The target is the BRCT domain of the rat DNA repair protein XRCC1.

Target sequence: ELPDFFQGKHFFLYGEFPGDERRKLIRYVTAFNGELEDYMSDRVQFVITAQEWDPNFEEALMENPSLAFVRPRWIYSCNEKQKLLPHQLYGV

Starting minibinder: MKFSNLSPRRQRYVLDFVDSLFEIYDEDDFDIKDILKEFVKNFDEDEAEDYAEAFEDAFEDGDREAAAEVAAEFLIKYGNGLFYNQ

Backbone model:
């Protein structure tokens, strides 16, 4: 049985992702019991993005100061280690 | 002291970063240098090693304040959008 270390966590995949990465991210988030949001709702806690910081992220933070902007590497590393790693080490 | 000159929000970011590194620093499969190289695009290898050693020394001494000064210096130089846009 897979770990559930994303339980209770709400993710939004922002922007473009190279190759099959979007599909992999969906698979990993779901596999570890995270929830994927279809849009930037109030429930989103983690915005996963492959792009660099842009002004739209600052606008989102003004509306929701608790948002974390995190590189896909965080999801991949959690999968590789089979446990929740601190997302602060993978920020955008 | 670089840490004490930061805004309260940036000080919190620094401490969260430090606590996150401390959480993983002595794990068998983890290397602080590798984390820093993931954090900074095209990070100079020697510089990454110097920061990793400084963090490891602080953590071995249990010196959270020393780690915060190392992290403050690092994040002032290499901080991401969250650090600079708060």
């Amino acid at each position: 049985e897979l770990p559930d270390f994303f339980q209770g966590k709400h993710f939004f995949l922002y922007g473009e992702f190279p190759g099959d990465e979007r599909r992999k991210l969906i698979r990993y988030v779901t596999a570890f019991n995270g929830e994927l949001e279809d849009y930037m709702s109030d429930r989103v806690q983690f915005v996963i993005t492959a792009q660099e910081w842009d002004p739209n992220f600052e606008e989102a933070l003004m509306e929701n100061p608790s948002l974390a902007f995190v590189r896909p590497r965080w999801i991949y590393s959690c999968n590789e280690k089979q446990k929740l790693l601190p997302h602060q080490l993978y920020g955008v | 002291m670089k840490f004490s000159n930061l805004s309260p929000r940036r000080q919190r970011y620094v401490l969260d970063f430090v606590d996150s590194l401390f959480e993983i620093y002595d794990e068998d499969d983890f290397d602080i240098k590798d984390i820093l190289k993931e954090f900074v695009k095209n990070f100079d290898e020697d510089e990454a090693e110097d920061y990793a050693e400084a963090f490891e020394d602080a953590f071995e001494d249990g010196d959270r304040e020393a780690a915060a000064e190392v992290a403050a210096e690092f994040l002032i130089k290499y901080g991401n959008g969250l650090f600079y846009n708060q």

All structures and binding outcomes below are computed predictions, not measurements.

## Round 1: S20->M/N85->H

In the binder's first helix, S20 lies against target P86 and L89 and hydrogen-bonds to Q88. N85, in the binder's C-terminal loop, touches target W53. The prediction for S20->M/N85->H is much worse binding.

The variant has no reliable docked structure. Methionine may crowd the target and cannot replace serine's hydroxyl, but either swap could be responsible. The starting design stays.

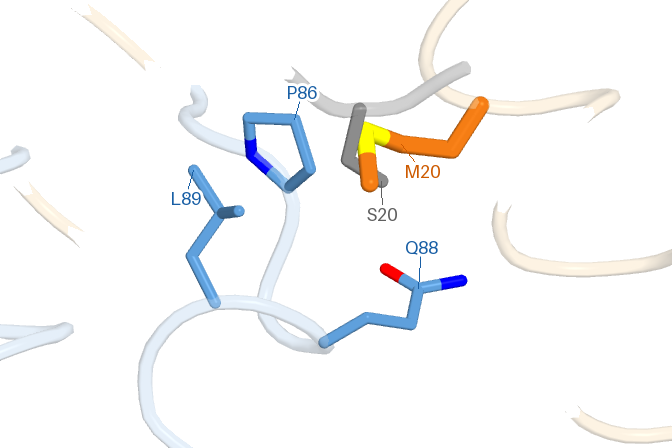
S20->M near target P86, Q88 and L89, with the old side chain gray, the new one orange and target residues blue. Each close-up shows one of several predicted models, with close polar atoms joined by dashes; a bond that most other predictions lack is treated as absent in the text.

## Round 2: L82->F

Binder L82, in the C-terminal loop, rests on target W53. In the L82->F variant, predicted recognition of the target is poorer.

F82 leaves W53 for target G91 and V92, forming a backbone hydrogen bond with V92. The binder shifts, and its S20 and L21 lose contact with target L89. The rigid ring probably fits only at a cost elsewhere, and L82 is retained.

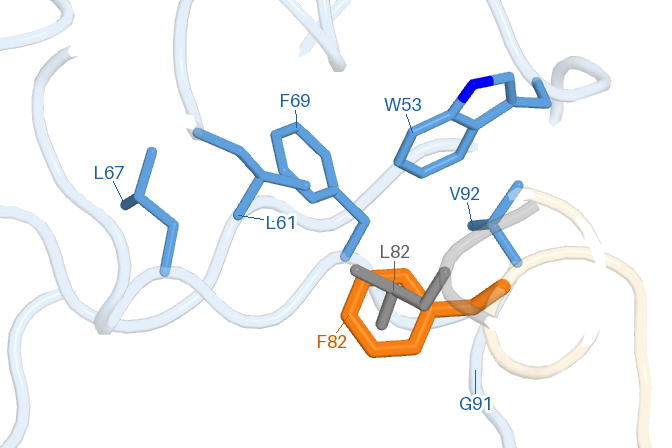
L82->F with target W53, F69, G91 and V92.

## Round 3: L82->Q

The same binder leucine, beside target W53, now becomes glutamine. For this binder, L82->Q is predicted to help binding greatly.

Q82 keeps the W53 contact, reaches target F69 and hydrogen-bonds to the backbones of F69 and V92. Unlike leucine or phenylalanine, glutamine has an amide that can satisfy exposed backbone groups, which likely outweighs the lost salt bridge from binder D29 to target K81. This becomes the best design so far.

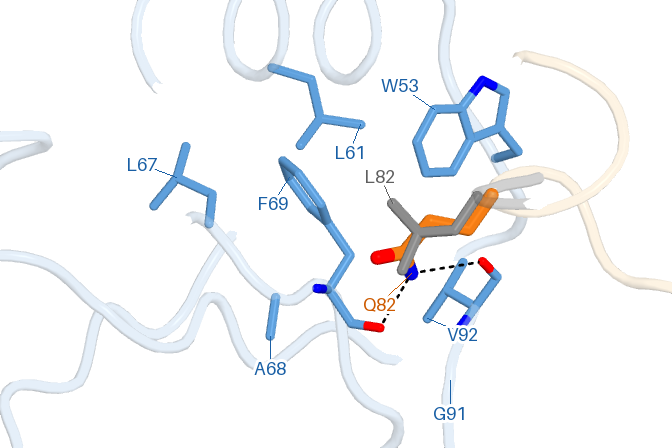
L82->Q with target W53, F69 and V92.

## Round 4: N80->S

In the same binder loop, N80 hydrogen-bonds to the backbone of target G91 and touches V92. The computed verdict on N80->S is a gain.

S80 contacts both residues and hydrogen-bonds to the V92 backbone instead. The shorter polar side chain may let the loop settle against the target's C-terminus. Binder I24, E27 and L36 also gain contacts, and the swap is carried forward.

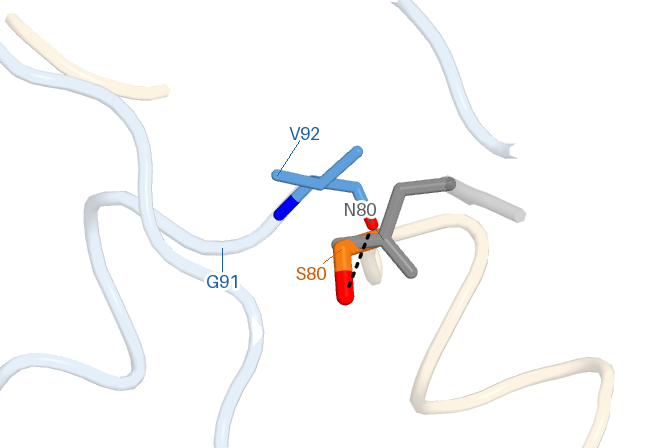
N80->S with target G91 and V92.

## Round 5: F17->L/N85->D

Binder F17, in helix 1, covers target P86, Q88 and L89, while binder N85 touches target W53. Relative to the best design so far, F17->L/N85->D makes a poorer predicted binder.

L17 touches the same residues as the ring did. D85 hydrogen-bonds to W53 but places a negative charge near target E58. Repulsion is a plausible cause, though the smaller leucine may contribute. Neither swap is kept.

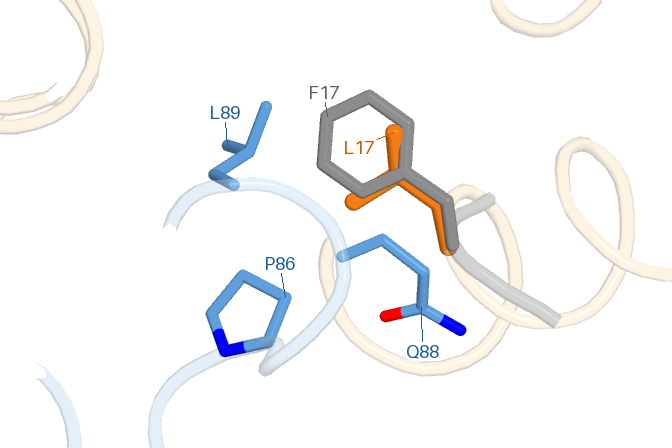
F17->L with target P86, Q88 and L89.

## Round 6: V70->A

V70, in binder helix 4, makes no persistent contact with the target. In short, V70->A likely leaves binding unchanged.

A70 is also away from the interface, which probably explains the tolerance. Some contacts come and go elsewhere without a net effect, and V70 stays.

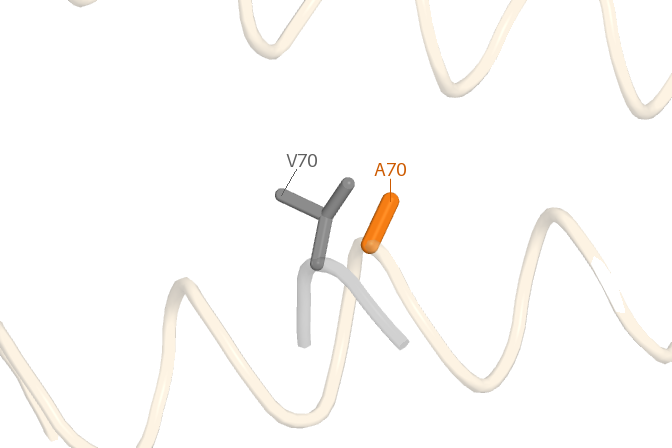
V70->A, with no target residue near enough to draw.

## Round 7: L36->K

Binder L36, in helix 2, leans on target L89. With L36->K, modelled recognition of the target is weaker.

K36 makes no lasting target contact, and binder E27 loses its salt bridge to target K83. A charged side chain is likely a poor partner for the nonpolar L89. The swap is dropped.

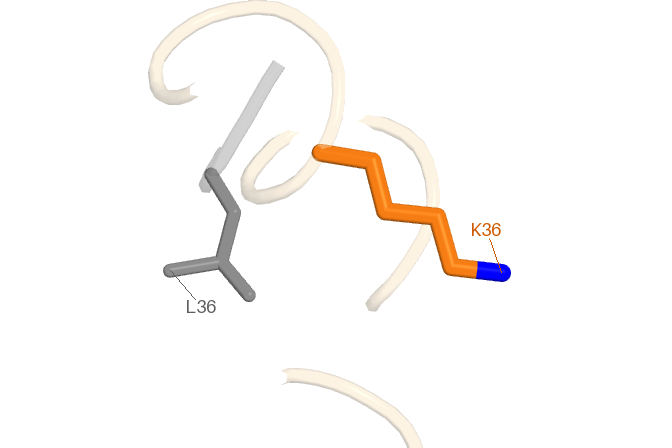
L36->K, with the old binder overlaid on the new pose and no target residue near enough to draw.

## Round 8: E38->M/F39->L

In binder helix 2, E38 forms a salt bridge with target R73 and hydrogen bonds with S77 and Y90. Its neighbor F39 sits on target L89 and Y90. Together, E38->M/F39->L are expected to help binding.

M38 gives up those polar bonds and lies against target K81. L39 keeps the old contacts and adds target P86, while binder R9 and R12 engage target E58 and P65, respectively. Closer nonpolar packing may be the reason, but this round cannot divide the credit. Both swaps are kept.

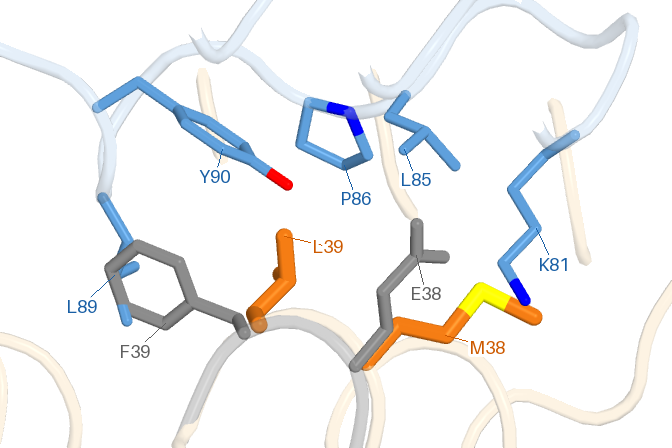
E38->M/F39->L with target K81, P86, L89 and Y90, the old binder overlaid on the new pose.

## Round 9: L39->F

Binder L39, which contacts target P86, L89 and Y90, reverts to phenylalanine while M38 remains. For L39->F, the predicted result is a loss.

F39 touches only L89, and binder I35 loses target P86. This isolates a benefit of leucine alongside M38, probably because its branched shape fits the patch better than a flat ring. L39 stays.

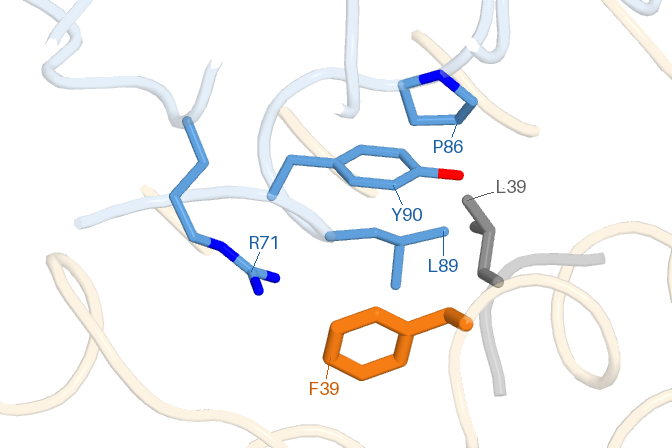
L39->F with target P86, L89 and Y90.

## Round 10: G81->E

G81, in the binder's C-terminal loop, only grazes target G91 and V92. Compared with the best design so far, G81->E yields a far poorer predicted binder.

E81 reaches target W53 and forms a backbone hydrogen bond with V92, but binder R9 loses target L61, and binder R12 loses P65 and S66. Glycine may permit a loop shape that glutamate strains, so it is retained.

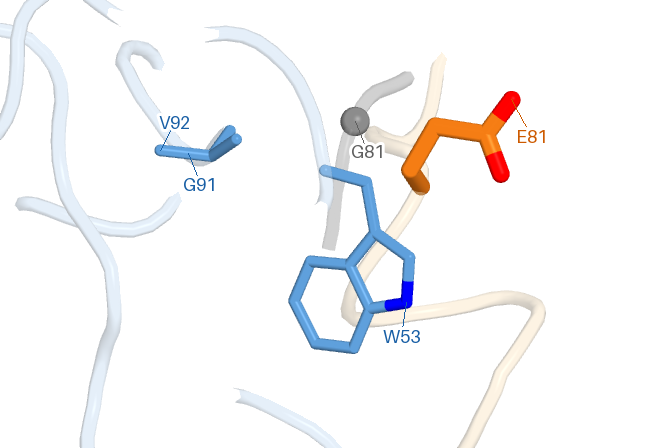
G81->E with target W53, G91 and V92.

## Round 11: R9->V/D16->R

In binder helix 1, R9 forms a salt bridge with target E58 and lies along L61, while D16 brushes target Q88. The outlook for R9->V/D16->R is much worse binding.

V9 no longer holds the target, whereas R16 hydrogen-bonds to target S66. Losing the salt bridge is a likely cost, although the charge reversal at position 16 may also matter. Both swaps are discarded.

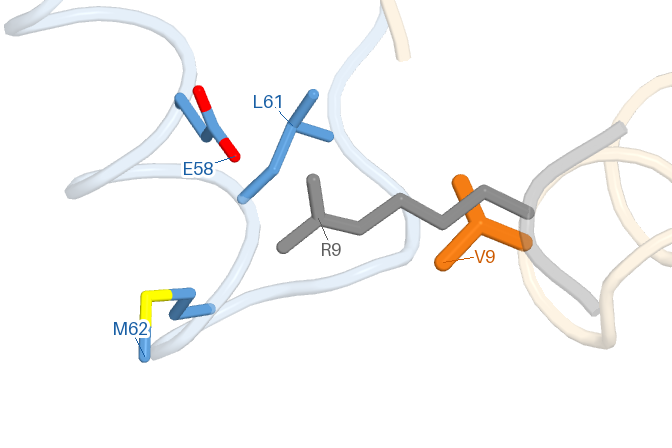
R9->V with target E58, L61 and M62.

## Round 12: M38->F

Binder M38, in helix 2, contacts target K81. In the M38->F variant, predicted recognition of the target is better.

F38 spreads across target S77, E80, K81 and L85, and binder E27 regains its salt bridge to target K83. The broad ring probably covers the leucine and the carbon stems of the charged residues more fully than methionine does. This is the new best design so far.

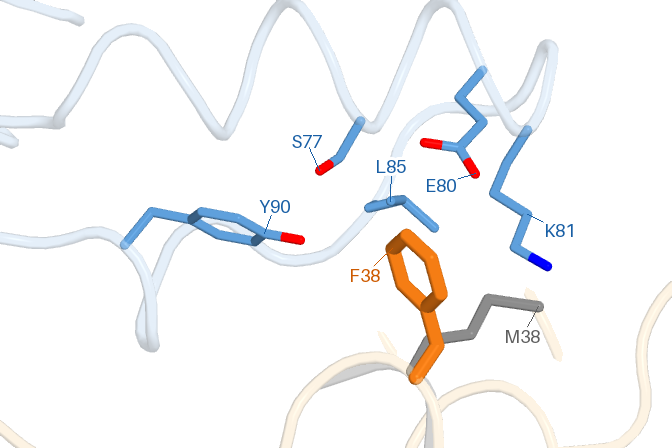
M38->F with target S77, E80, K81 and L85.

## Round 13: R9->K

Binder R9, paired with target E58 and resting on L61, now changes alone. R9->K is predicted to hinder binding.

K9 keeps the positive charge but loses the salt bridge and scarcely reaches L61. As valine also fails to engage here, the site seems to need arginine's reach and broad guanidinium group. R9 stays.

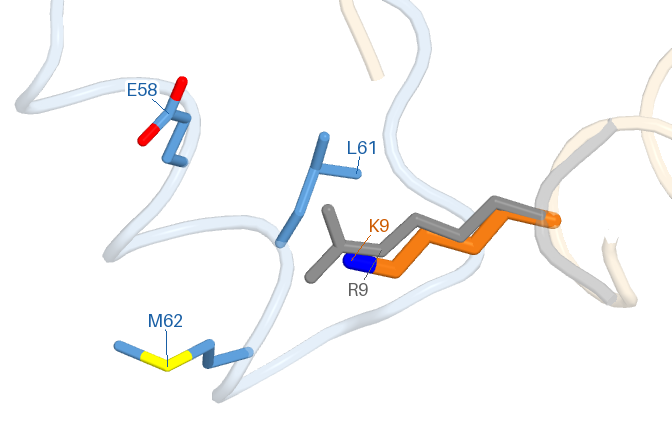
R9->K with target E58, L61 and M62.

## Round 14: F17->N

Binder F17 at this stage lies on target P86 and Q88. The computed verdict on F17->N is a large loss.

No dependable bound arrangement emerges. Leucine preserved this position's contacts in round 5, so the small, polar asparagine probably removes necessary nonpolar surface. F17 is retained.

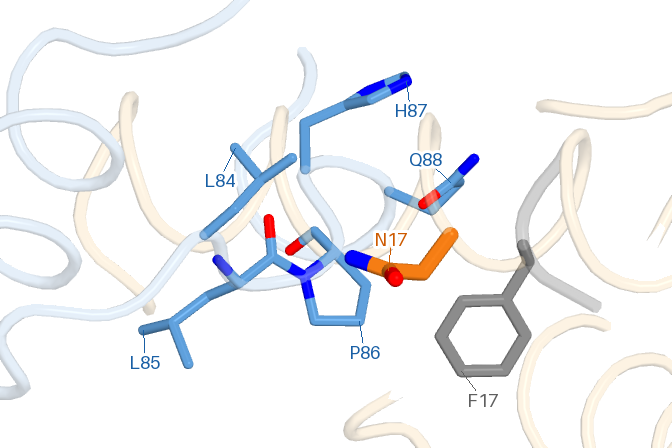
F17->N with target P86, H87 and Q88, the variant overlaid on the earlier design's pose.

## Round 15: L21->V/F74->L

Binder L21, in helix 1, skims target P86, and binder F74, in helix 4, presses on target L89. Against the best design so far, L21->V/F74->L gives a much poorer predicted binder.

V21 still skims P86, but L74 falls short of L89. The uncovered target leucine may explain the result, though either smaller residue could also loosen the binder's core. Neither swap is kept.

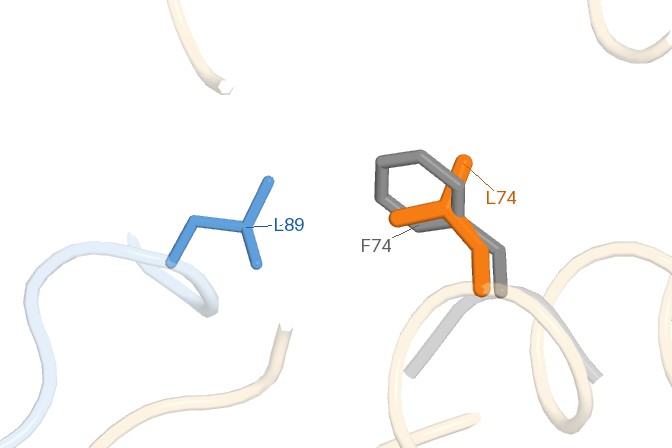
F74->L with target L89.

## Round 16: F38->D

Binder F38 covers target S77, E80, K81 and L85. In brief, F38->D likely makes binding far worse.

D38 keeps none of these contacts, and binder R9, R12 and D29 also lose some. Aspartate is presumably too short and polar to cover this surface, and unlike the original glutamate it makes no compensating polar bonds. F38 stays.

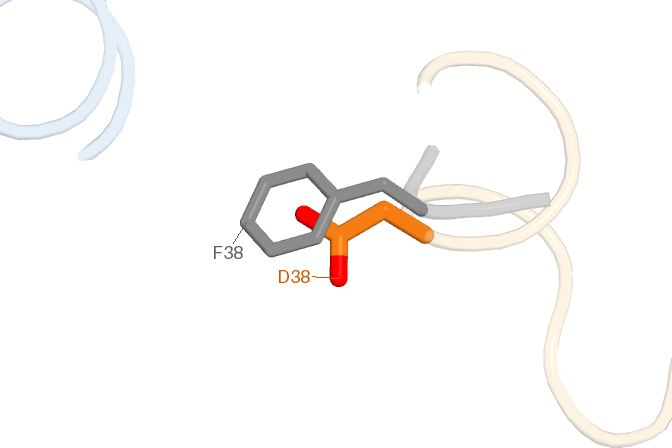
F38->D, with the old binder overlaid on the new pose and no target residue near enough to draw.

## Round 17: R12->E

Binder R12, in helix 1, touches target P65 and S66 and hydrogen-bonds to the P65 backbone. In the R12->E variant, predicted recognition of the target is intact.

E12 hydrogen-bonds to S66 instead, and binder D16 gains hydrogen bonds to target H87 and Q88. This uncharged patch appears to accept either charge. With no clear advantage, the swap is not kept.

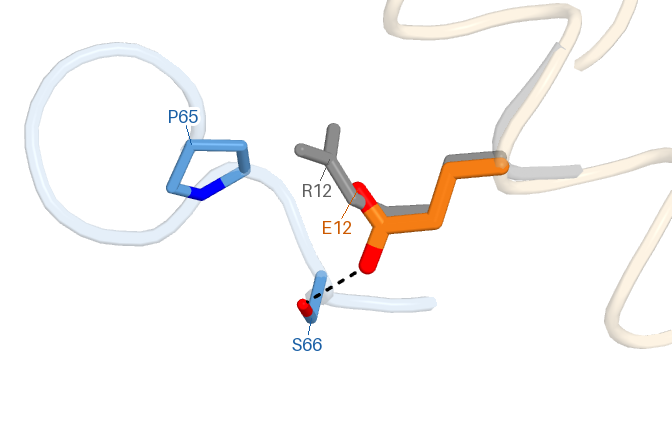
R12->E with target P65 and S66.

## What the predictions favor

The best design overall is that of round 12, carrying E38->F/F39->L/N80->S/L82->Q. It is predicted to bind far better than the start, with a confidently modelled interface.

Final sequence: MKFSNLSPRRQRYVLDFVDSLFEIYDEDDFDIKDILKFLVKNFDEDEAEDYAEAFEDAFEDGDREAAAEVAAEFLIKYGSGQFYNQ

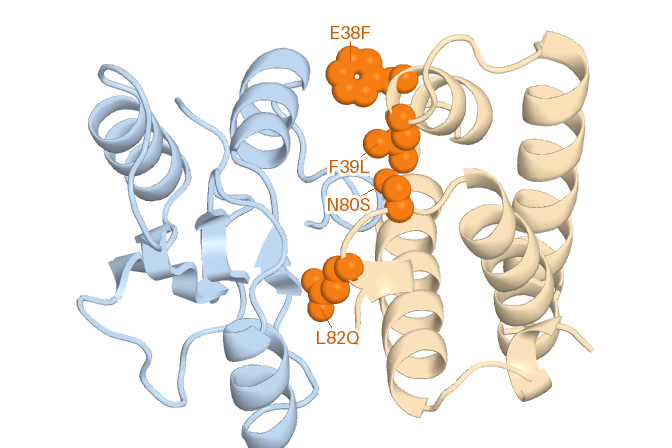
The final complex, with the target pale blue, the binder pale orange and side chains that differ from the start as orange spheres.

The predictions favor nonpolar cover for the target's stretch from P86 to Y90, supplied by binder F17, L39 and F74, with leucine preferred over phenylalanine at 39. Binder position 38 does best with a broad aromatic ring across target S77, E80, K81 and L85.

Around target F69 and the C-terminal V92, the preference is for polar groups that bond to backbone: glutamine at binder 82 and serine at 80, with glycine between them. Binder position 9 favors arginine to pair with target E58, while positions 12 and 70 tolerate the swaps tried.

The predictions argue against small polar residues at binder 17 and 38, lysine at 9 or 36, glutamate at 81 and phenylalanine at 82. Less certainly, since the evidence comes from paired swaps, they also discourage a bulkier residue at binder 20, a smaller one at 74 and an acid at 85, close to target E58.